Nanobody design against a diatom ACB domain

The target was an ACB (acyl-CoA-binding) domain-containing protein from Thalassiosirophycidae, and the sequence used may represent only one of its domains.

Target sequence: MTVTAEQFEAVAKLVGDKDTPTARESTRGEKLRLYGLYKRATVPSTDMPARPGVFKIEARSKWDAWKAEDGLSVEEARQAYVDLAKELVGKPVEDALAS

Starting nanobody (VHH): QVQLQESGGGLVQAGGSLRLSCAASGRLSSGFRMGWYRQAPGKERELVATIFSDGDTIYADSVRGRFTIARDNAKNTVYLQMNSLNPEDTAVYYCNAVRLRLGDLETVSYWGQGTQVTVSS

In silico complex, binder last:
Amino acid sequence: MTVTAEQFEAVAKLVGDKDTPTARESTRGEKLRLYGLYKRATVPSTDMPARPGVFKIEARSKWDAWKAEDGLSVEEARQAYVDLAKELVGKPVEDALAS
Amino acid sequence: QVQLQESGGGLVQAGGSLRLSCAASGRLSSGFRMGWYRQAPGKERELVATIFSDGDTIYADSVRGRFTIARDNAKNTVYLQMNSLNPEDTAVYYCNAVRLRLGDLETVSYWGQGTQVTVSS
């Protein structure tokens, strides 16, 4: 399925809302992958900052997750984001895609 | 709500060893990293060691080779084995647990009350 920019942003809002019910608990790796896919889909690779230092643990993990998605196009990153969000969140994401 | 309880601090002579423990009293509902920070009088709190739920570790250069962090996931407990202690290791040691939230990766952070480690010459 081809995810539009509008669908992607609607799903991202649901994922970011702490009150959205989820189908299951996500792992740290899945949370980081969603972050990485989001950054790949929304920030040009030319704007990627340098890798944070080793003691900036969360910032460095986020950067590494973003870097890991370099091989995807923006459209592929949107699709992968929505697919993972659908698995983790479930019905709310399915409903947003149907509208 | 999660509470962290440190134990194992105390007074030790230089060259000695201590083992710190930190147990989480509540259930953490997702993957988290746990670790130790320390703060000496007049200094900023600094990272000592941290361990992720998958077992990966990070150490400050000043403690590498002397300190070992380990984790018992079944008990939600982290340990810090401190060997070859020197007076510069004197500090309050704080246990920390950090979990990522879905979406924007906001952190949820818990801290213990601290345990004093004093290394005499």

The site on the target comprised helical residues V15, G16, R28, K31, L32, L34, Y35, I57, E58, K62, L88 and V89, together with loop residues K18, T22, E25, S26, T27, V54 and F55. It thus mixed hydrophobic side chains with charges of both signs. Numbering runs sequentially along each chain and follows no antibody scheme.

All structures and binding effects described here came from computation, and none was measured. Each design was made from the running best and compared with it, beginning with the starting nanobody, which could not be placed reliably on the target.

1. S29→L, in CDR1, underperformed the starting nanobody in silico. The replacement exchanged a small polar side chain for a branched hydrophobic one. Neither version had a dependable pose, so the decline could not be traced to any contact.

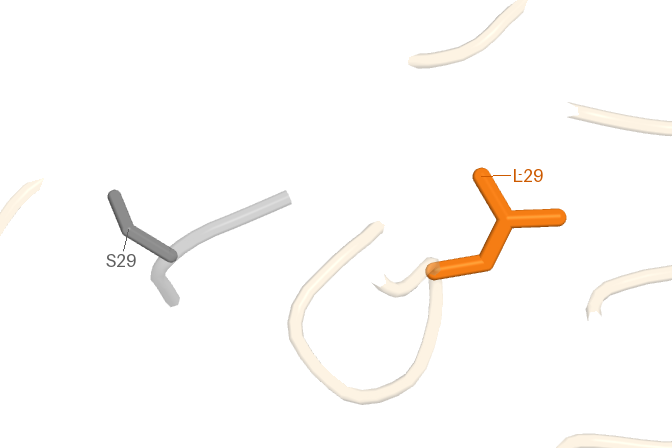
Close-up of S29→L, with the old binder laid onto the new pose and no target residue near enough to draw; close-ups show old side chains in gray, new ones in orange and target residues in blue. Here and below, any dashes link polar atoms that lie close in one sampled model; the discussion ignores those that don't recur across predictions.

2. For S29→F, the predicted effect was negative. An aromatic ring at this CDR1 position left the nanobody's placement just as uncertain. Neither larger hydrophobic residue had helped, and the serine stayed.

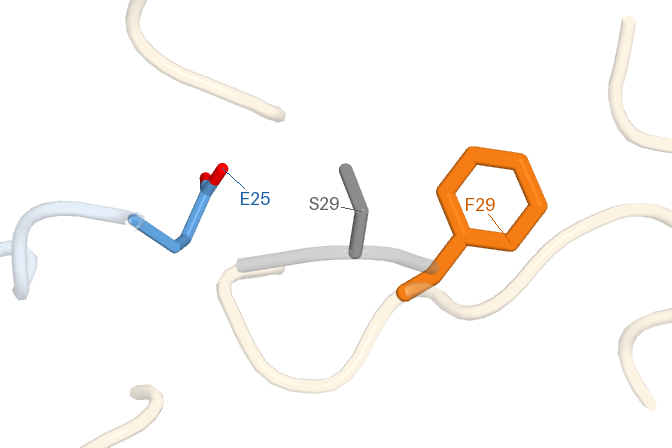
S29→F, shown with target E25.

3. With L100→R, in CDR3, computed binding went down. Leucine gave way to a long, positively charged side chain, but there was no trustworthy pose before or after to explain the result. The starting nanobody remained the running best.

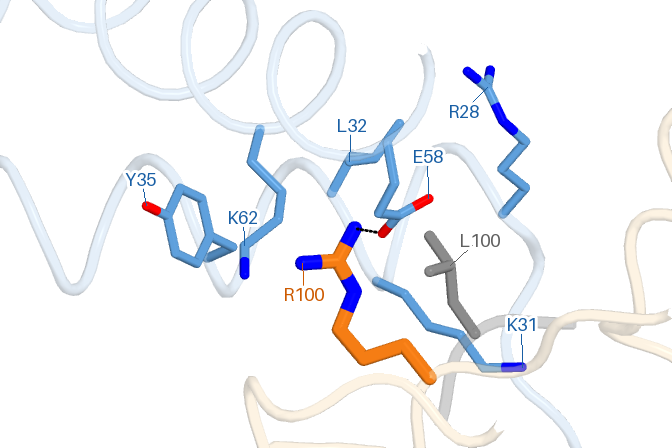
L100→R among target R28, K31, L32, Y35, E58 and K62.

4. G31→E + D104→P outperformed the start by a wide margin in silico, and a defined pose emerged. In CDR1, the new E31 formed a salt bridge with target K31, although it also lay near the like charge of target E25. In CDR3, P104 only grazed target G16. The salt bridge may have anchored CDR1, while proline may have restricted CDR3 or removed an unhelpful charge. Because the replacements came together, neither could be credited alone. Both were carried forward in the new running best.

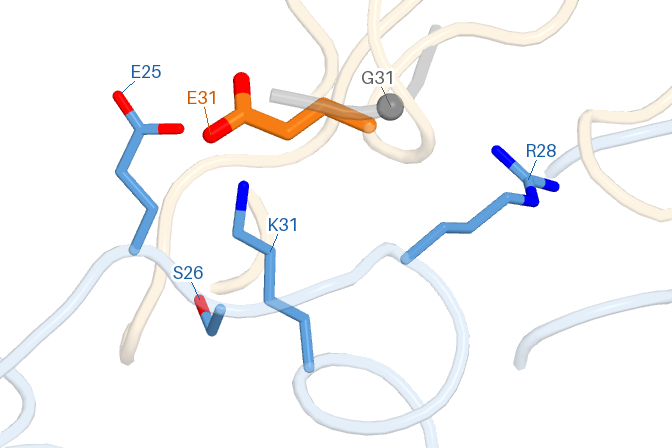
G31→E with target E25, S26, R28 and K31.

5. T107→N, in CDR3, was predicted to be severely damaging. The threonine had rested against target E58, whereas the asparagine variant had no reliable placement. Both residues are polar, so the loss of threonine's branched shape or methyl group may have mattered.

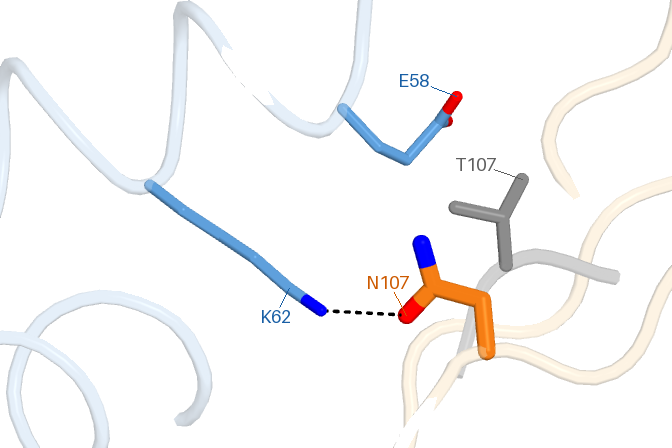
T107→N beside target E58 and K62.

6. After G103→H, in CDR3, the modelled interface deteriorated. Glycine had only brushed target V15 and G16. Histidine hydrogen-bonded to the backbone of target V15 and D17 and lay against both, as well as K18 and T22. Elsewhere, binder L100 lost its packing on target R28 and binder L105 its packing on target K62, while binder R99 moved away from the like charge of target K31. The new contacts may have come at the cost of pulling the rest of the loop out of place.

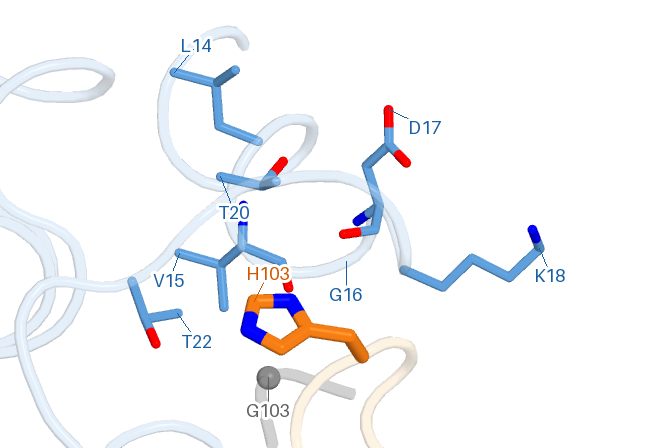
G103→H, with the old binder laid onto the new pose, near target V15, G16, D17, K18 and T22.

7. V98→H, in CDR3, sent computed binding sharply down. Valine had packed against target E58, and with histidine the pose became uncertain. The larger, more polar ring probably fitted poorly where a compact side chain had been.

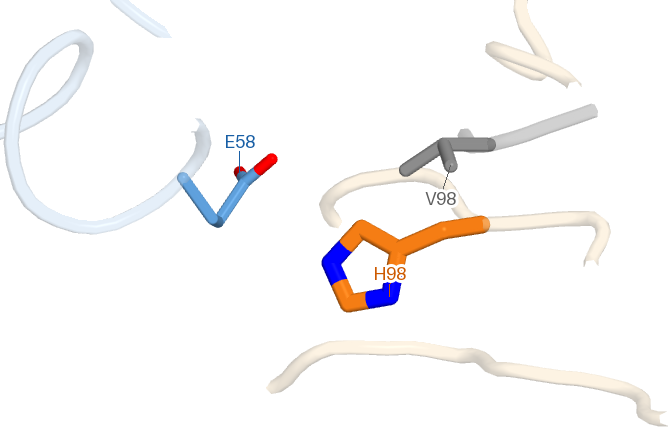
V98→H next to target E58.

8. The predicted effect of L100→T was strongly negative. This CDR3 leucine had packed against target R28 and L32, while its backbone hydrogen-bonded to target K31. With threonine, no dependable pose remained. Threonine offers the same backbone groups, which suggested that leucine's hydrophobic reach helped hold this segment in position.

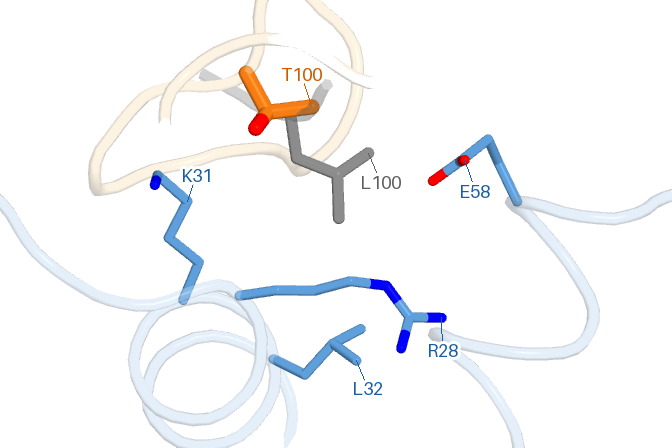
L100→T with target R28, K31, L32 and E58.

9. T107→R greatly underperformed the running best in silico. Threonine's contact with target E58 gave way to a complex that could not be modelled with confidence. Arginine can in principle pair with glutamate, but its length, or repulsion from nearby target K62, may have outweighed that opportunity.

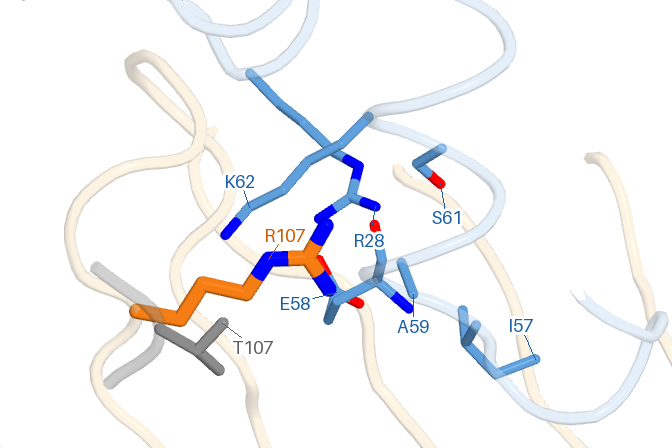
T107→R, laid onto the earlier design's pose, with target R28, I57, E58, A59, S61 and K62.

10. With L105→G, in CDR3, the modelled interface improved. Leucine had packed against target K31, Y35 and K62 and made a backbone hydrogen bond to that last residue. Glycine kept only a light touch on target K62, but binder L100 gained packing against target K31. Removing bulk or freeing the backbone may have let the loop settle better around L100. This design became the running best, carrying G31→E + D104→P + L105→G.

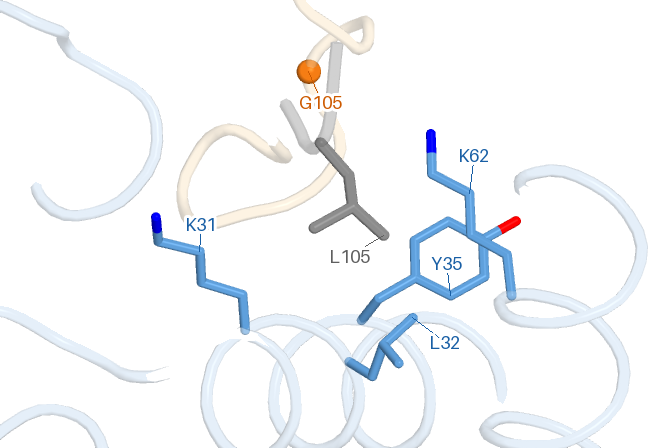
L105→G with target K31, L32, Y35 and K62.

11. R33→L + L100→I was predicted to be highly damaging, and the pose was no longer reliable. In CDR1, R33 had formed a salt bridge with target E58 and packed against target I57, despite lying near the positive target R28. In CDR3, L100 had rested on target K31 and L32, with a backbone hydrogen bond to the lysine. Leucine at 33 could not form the salt bridge, and isoleucine at 100 moved the branch point closer to the backbone. Either change, or both, could have caused the loss.

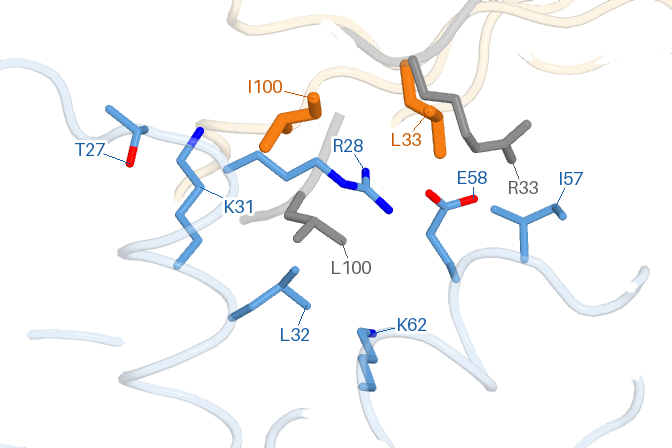
R33→L + L100→I, laid onto the earlier design's pose, with target T27, R28, K31, L32, I57, E58 and K62.

12. T107→N, now in the presence of G105, underperformed in silico. Asparagine packed against target E58 as threonine had. Binder L100 gained contact with target E58, and binder R101 a backbone hydrogen bond to target K62. Meanwhile, binder T50 lost its packing on target I57, and binder R33 was no longer close to target R28. These mixed changes did not clearly explain the decline, which was milder than in design 5.

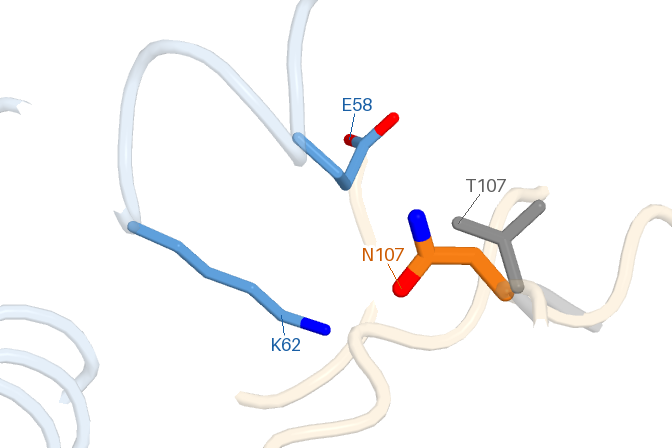
T107→N, with the old binder laid onto the new pose, beside target E58 and K62.

13. With L100→D + G103→Y, both in CDR3, the modelled interface deteriorated greatly and the pose shifted. Binder position 100 gave up target K31 and L32, instead packing on target E58 and forming a salt bridge with target K62. Position 103 traded a faint contact with target V15 for packing on target Y35 and Y38. In CDR1, S30 gained hydrogen bonds to the target's S26 backbone and K31, but E31 lost its salt bridge to that lysine and merely packed against it. The new interactions apparently did not make up for those displaced, though the effects of the two replacements could not be separated.

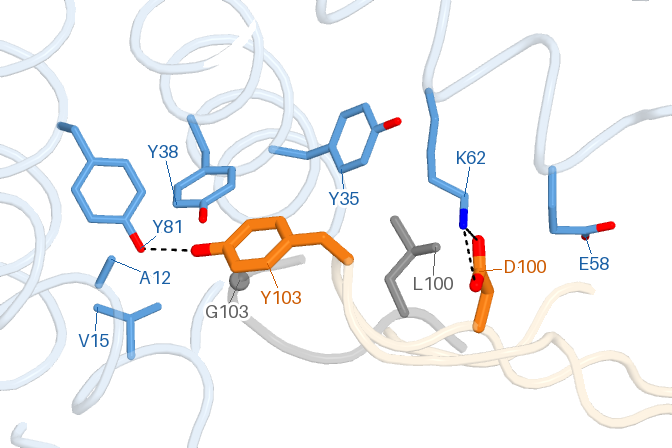
L100→D + G103→Y with target A12, V15, Y35, Y38, E58, K62 and Y81.

14. V108→T, in CDR3, had a strongly negative predicted effect. Neither residue made steady contact with the target, although binder T50 lost its packing against target I57. The contacts did little to explain so large a drop. Since the two side chains are similar in shape, valine's hydrophobic character may have supported the nanobody's own loop structure.

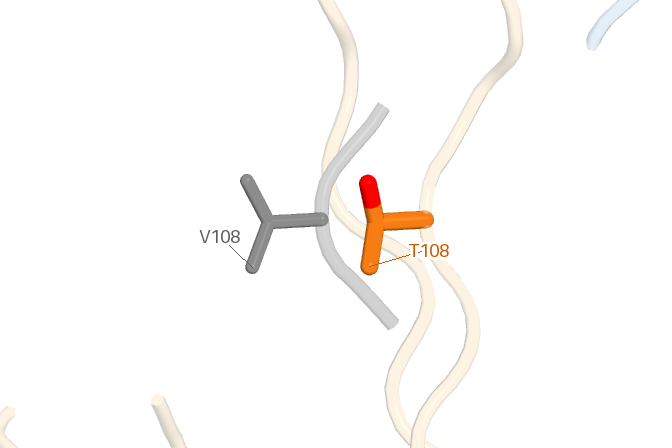
V108→T, with no target residue close enough to be drawn.

15. With P104→N, in CDR3, computed binding went up. In the running best, proline had packed against target Y38, whereas asparagine only skimmed target Y35 and K62. Binder L102 gained packing on target L34, and binder T107 lost its contact with target E58. Releasing proline's backbone constraint may have let L102 reach more hydrophobic surface. N104 was carried forward in the new running best.

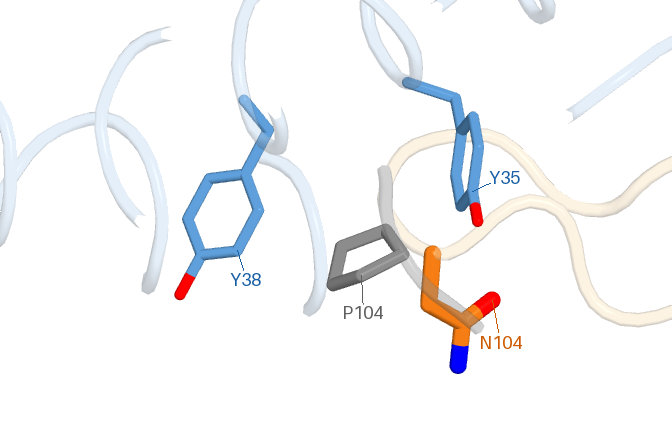
P104→N near target Y35 and Y38.

16. R27→N + E31→D, both in CDR1, was predicted to be tolerated, with essentially no net change. Binder R27 had formed a salt bridge with target E25, and asparagine made no lasting contact. D31 kept the salt bridge to target K31, avoided target E25, packed on target T27 and R28, and hydrogen-bonded to the latter's backbone. Binder I58 and L100 gained packing on target I57 and R28, respectively, while binder S30 lost its contacts with target T27 and R28. Gains and losses may have cancelled, and the running best was kept.

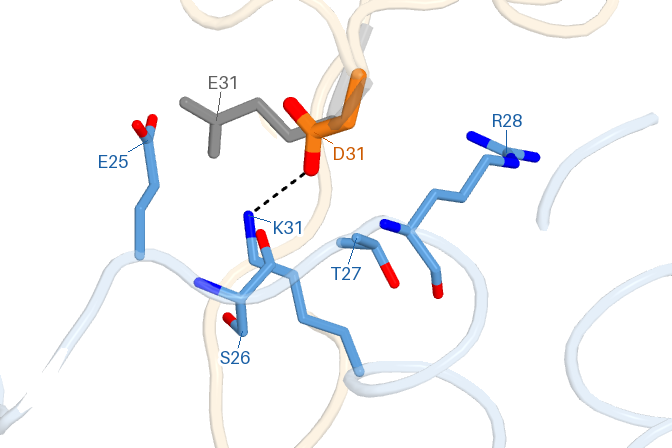
E31→D with target E25, S26, T27, R28 and K31.

The best design overall was design 15, which differed from the start by G31→E + D104→N + L105→G. It far outperformed the starting nanobody in silico and had a confidently predicted interface.

Final sequence: QVQLQESGGGLVQAGGSLRLSCAASGRLSSEFRMGWYRQAPGKERELVATIFSDGDTIYADSVRGRFTIARDNAKNTVYLQMNSLNPEDTAVYYCNAVRLRLGNGETVSYWGQGTQVTVSS

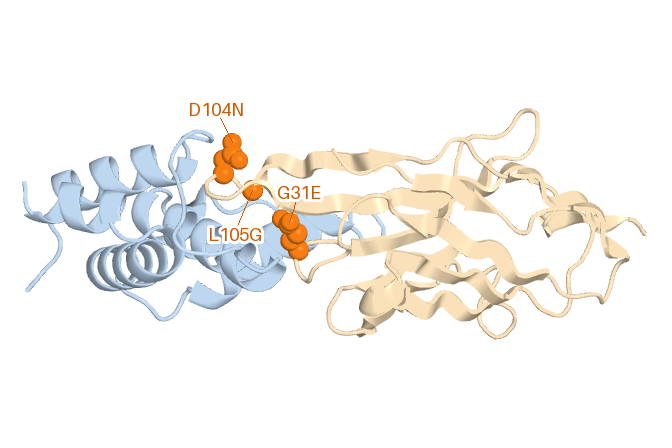
The whole final complex, with the target in pale blue, the binder in pale orange and the side chains that differ from the start as orange spheres.

Against this target, the predictions favored complementary charges in CDR1. An acidic residue at binder position 31 paired with target K31, binder R33 with target E58, and binder R27 with target E25, although that last pair was dispensable when E31→D accompanied its removal. Binder S30 added a backbone hydrogen bond to target R28. Hydrophobic support came from framework L47 on target F55 and from CDR2 F52 on target R28 and I57, though neither binder position was varied.

In CDR3, the predictions favored aliphatic side chains at the main contacts: V98 against target E58, L100 against target K31 and L32, and L102 against target V15 and L34. Beside them, small residues with adaptable backbones did best, namely G103, N104 and G105, the last making a backbone hydrogen bond to target K62 in the final model. The predictions disfavored larger hydrophobic residues at binder position 29 in the starting nanobody, histidine at 98, polar or charged residues at 100, rings at 103, and the replacements tried at T107 and V108. Extra contacts from one side chain were a poor bargain in these models when they disturbed the packing of binder L100 or the CDR1 salt bridge to target K31.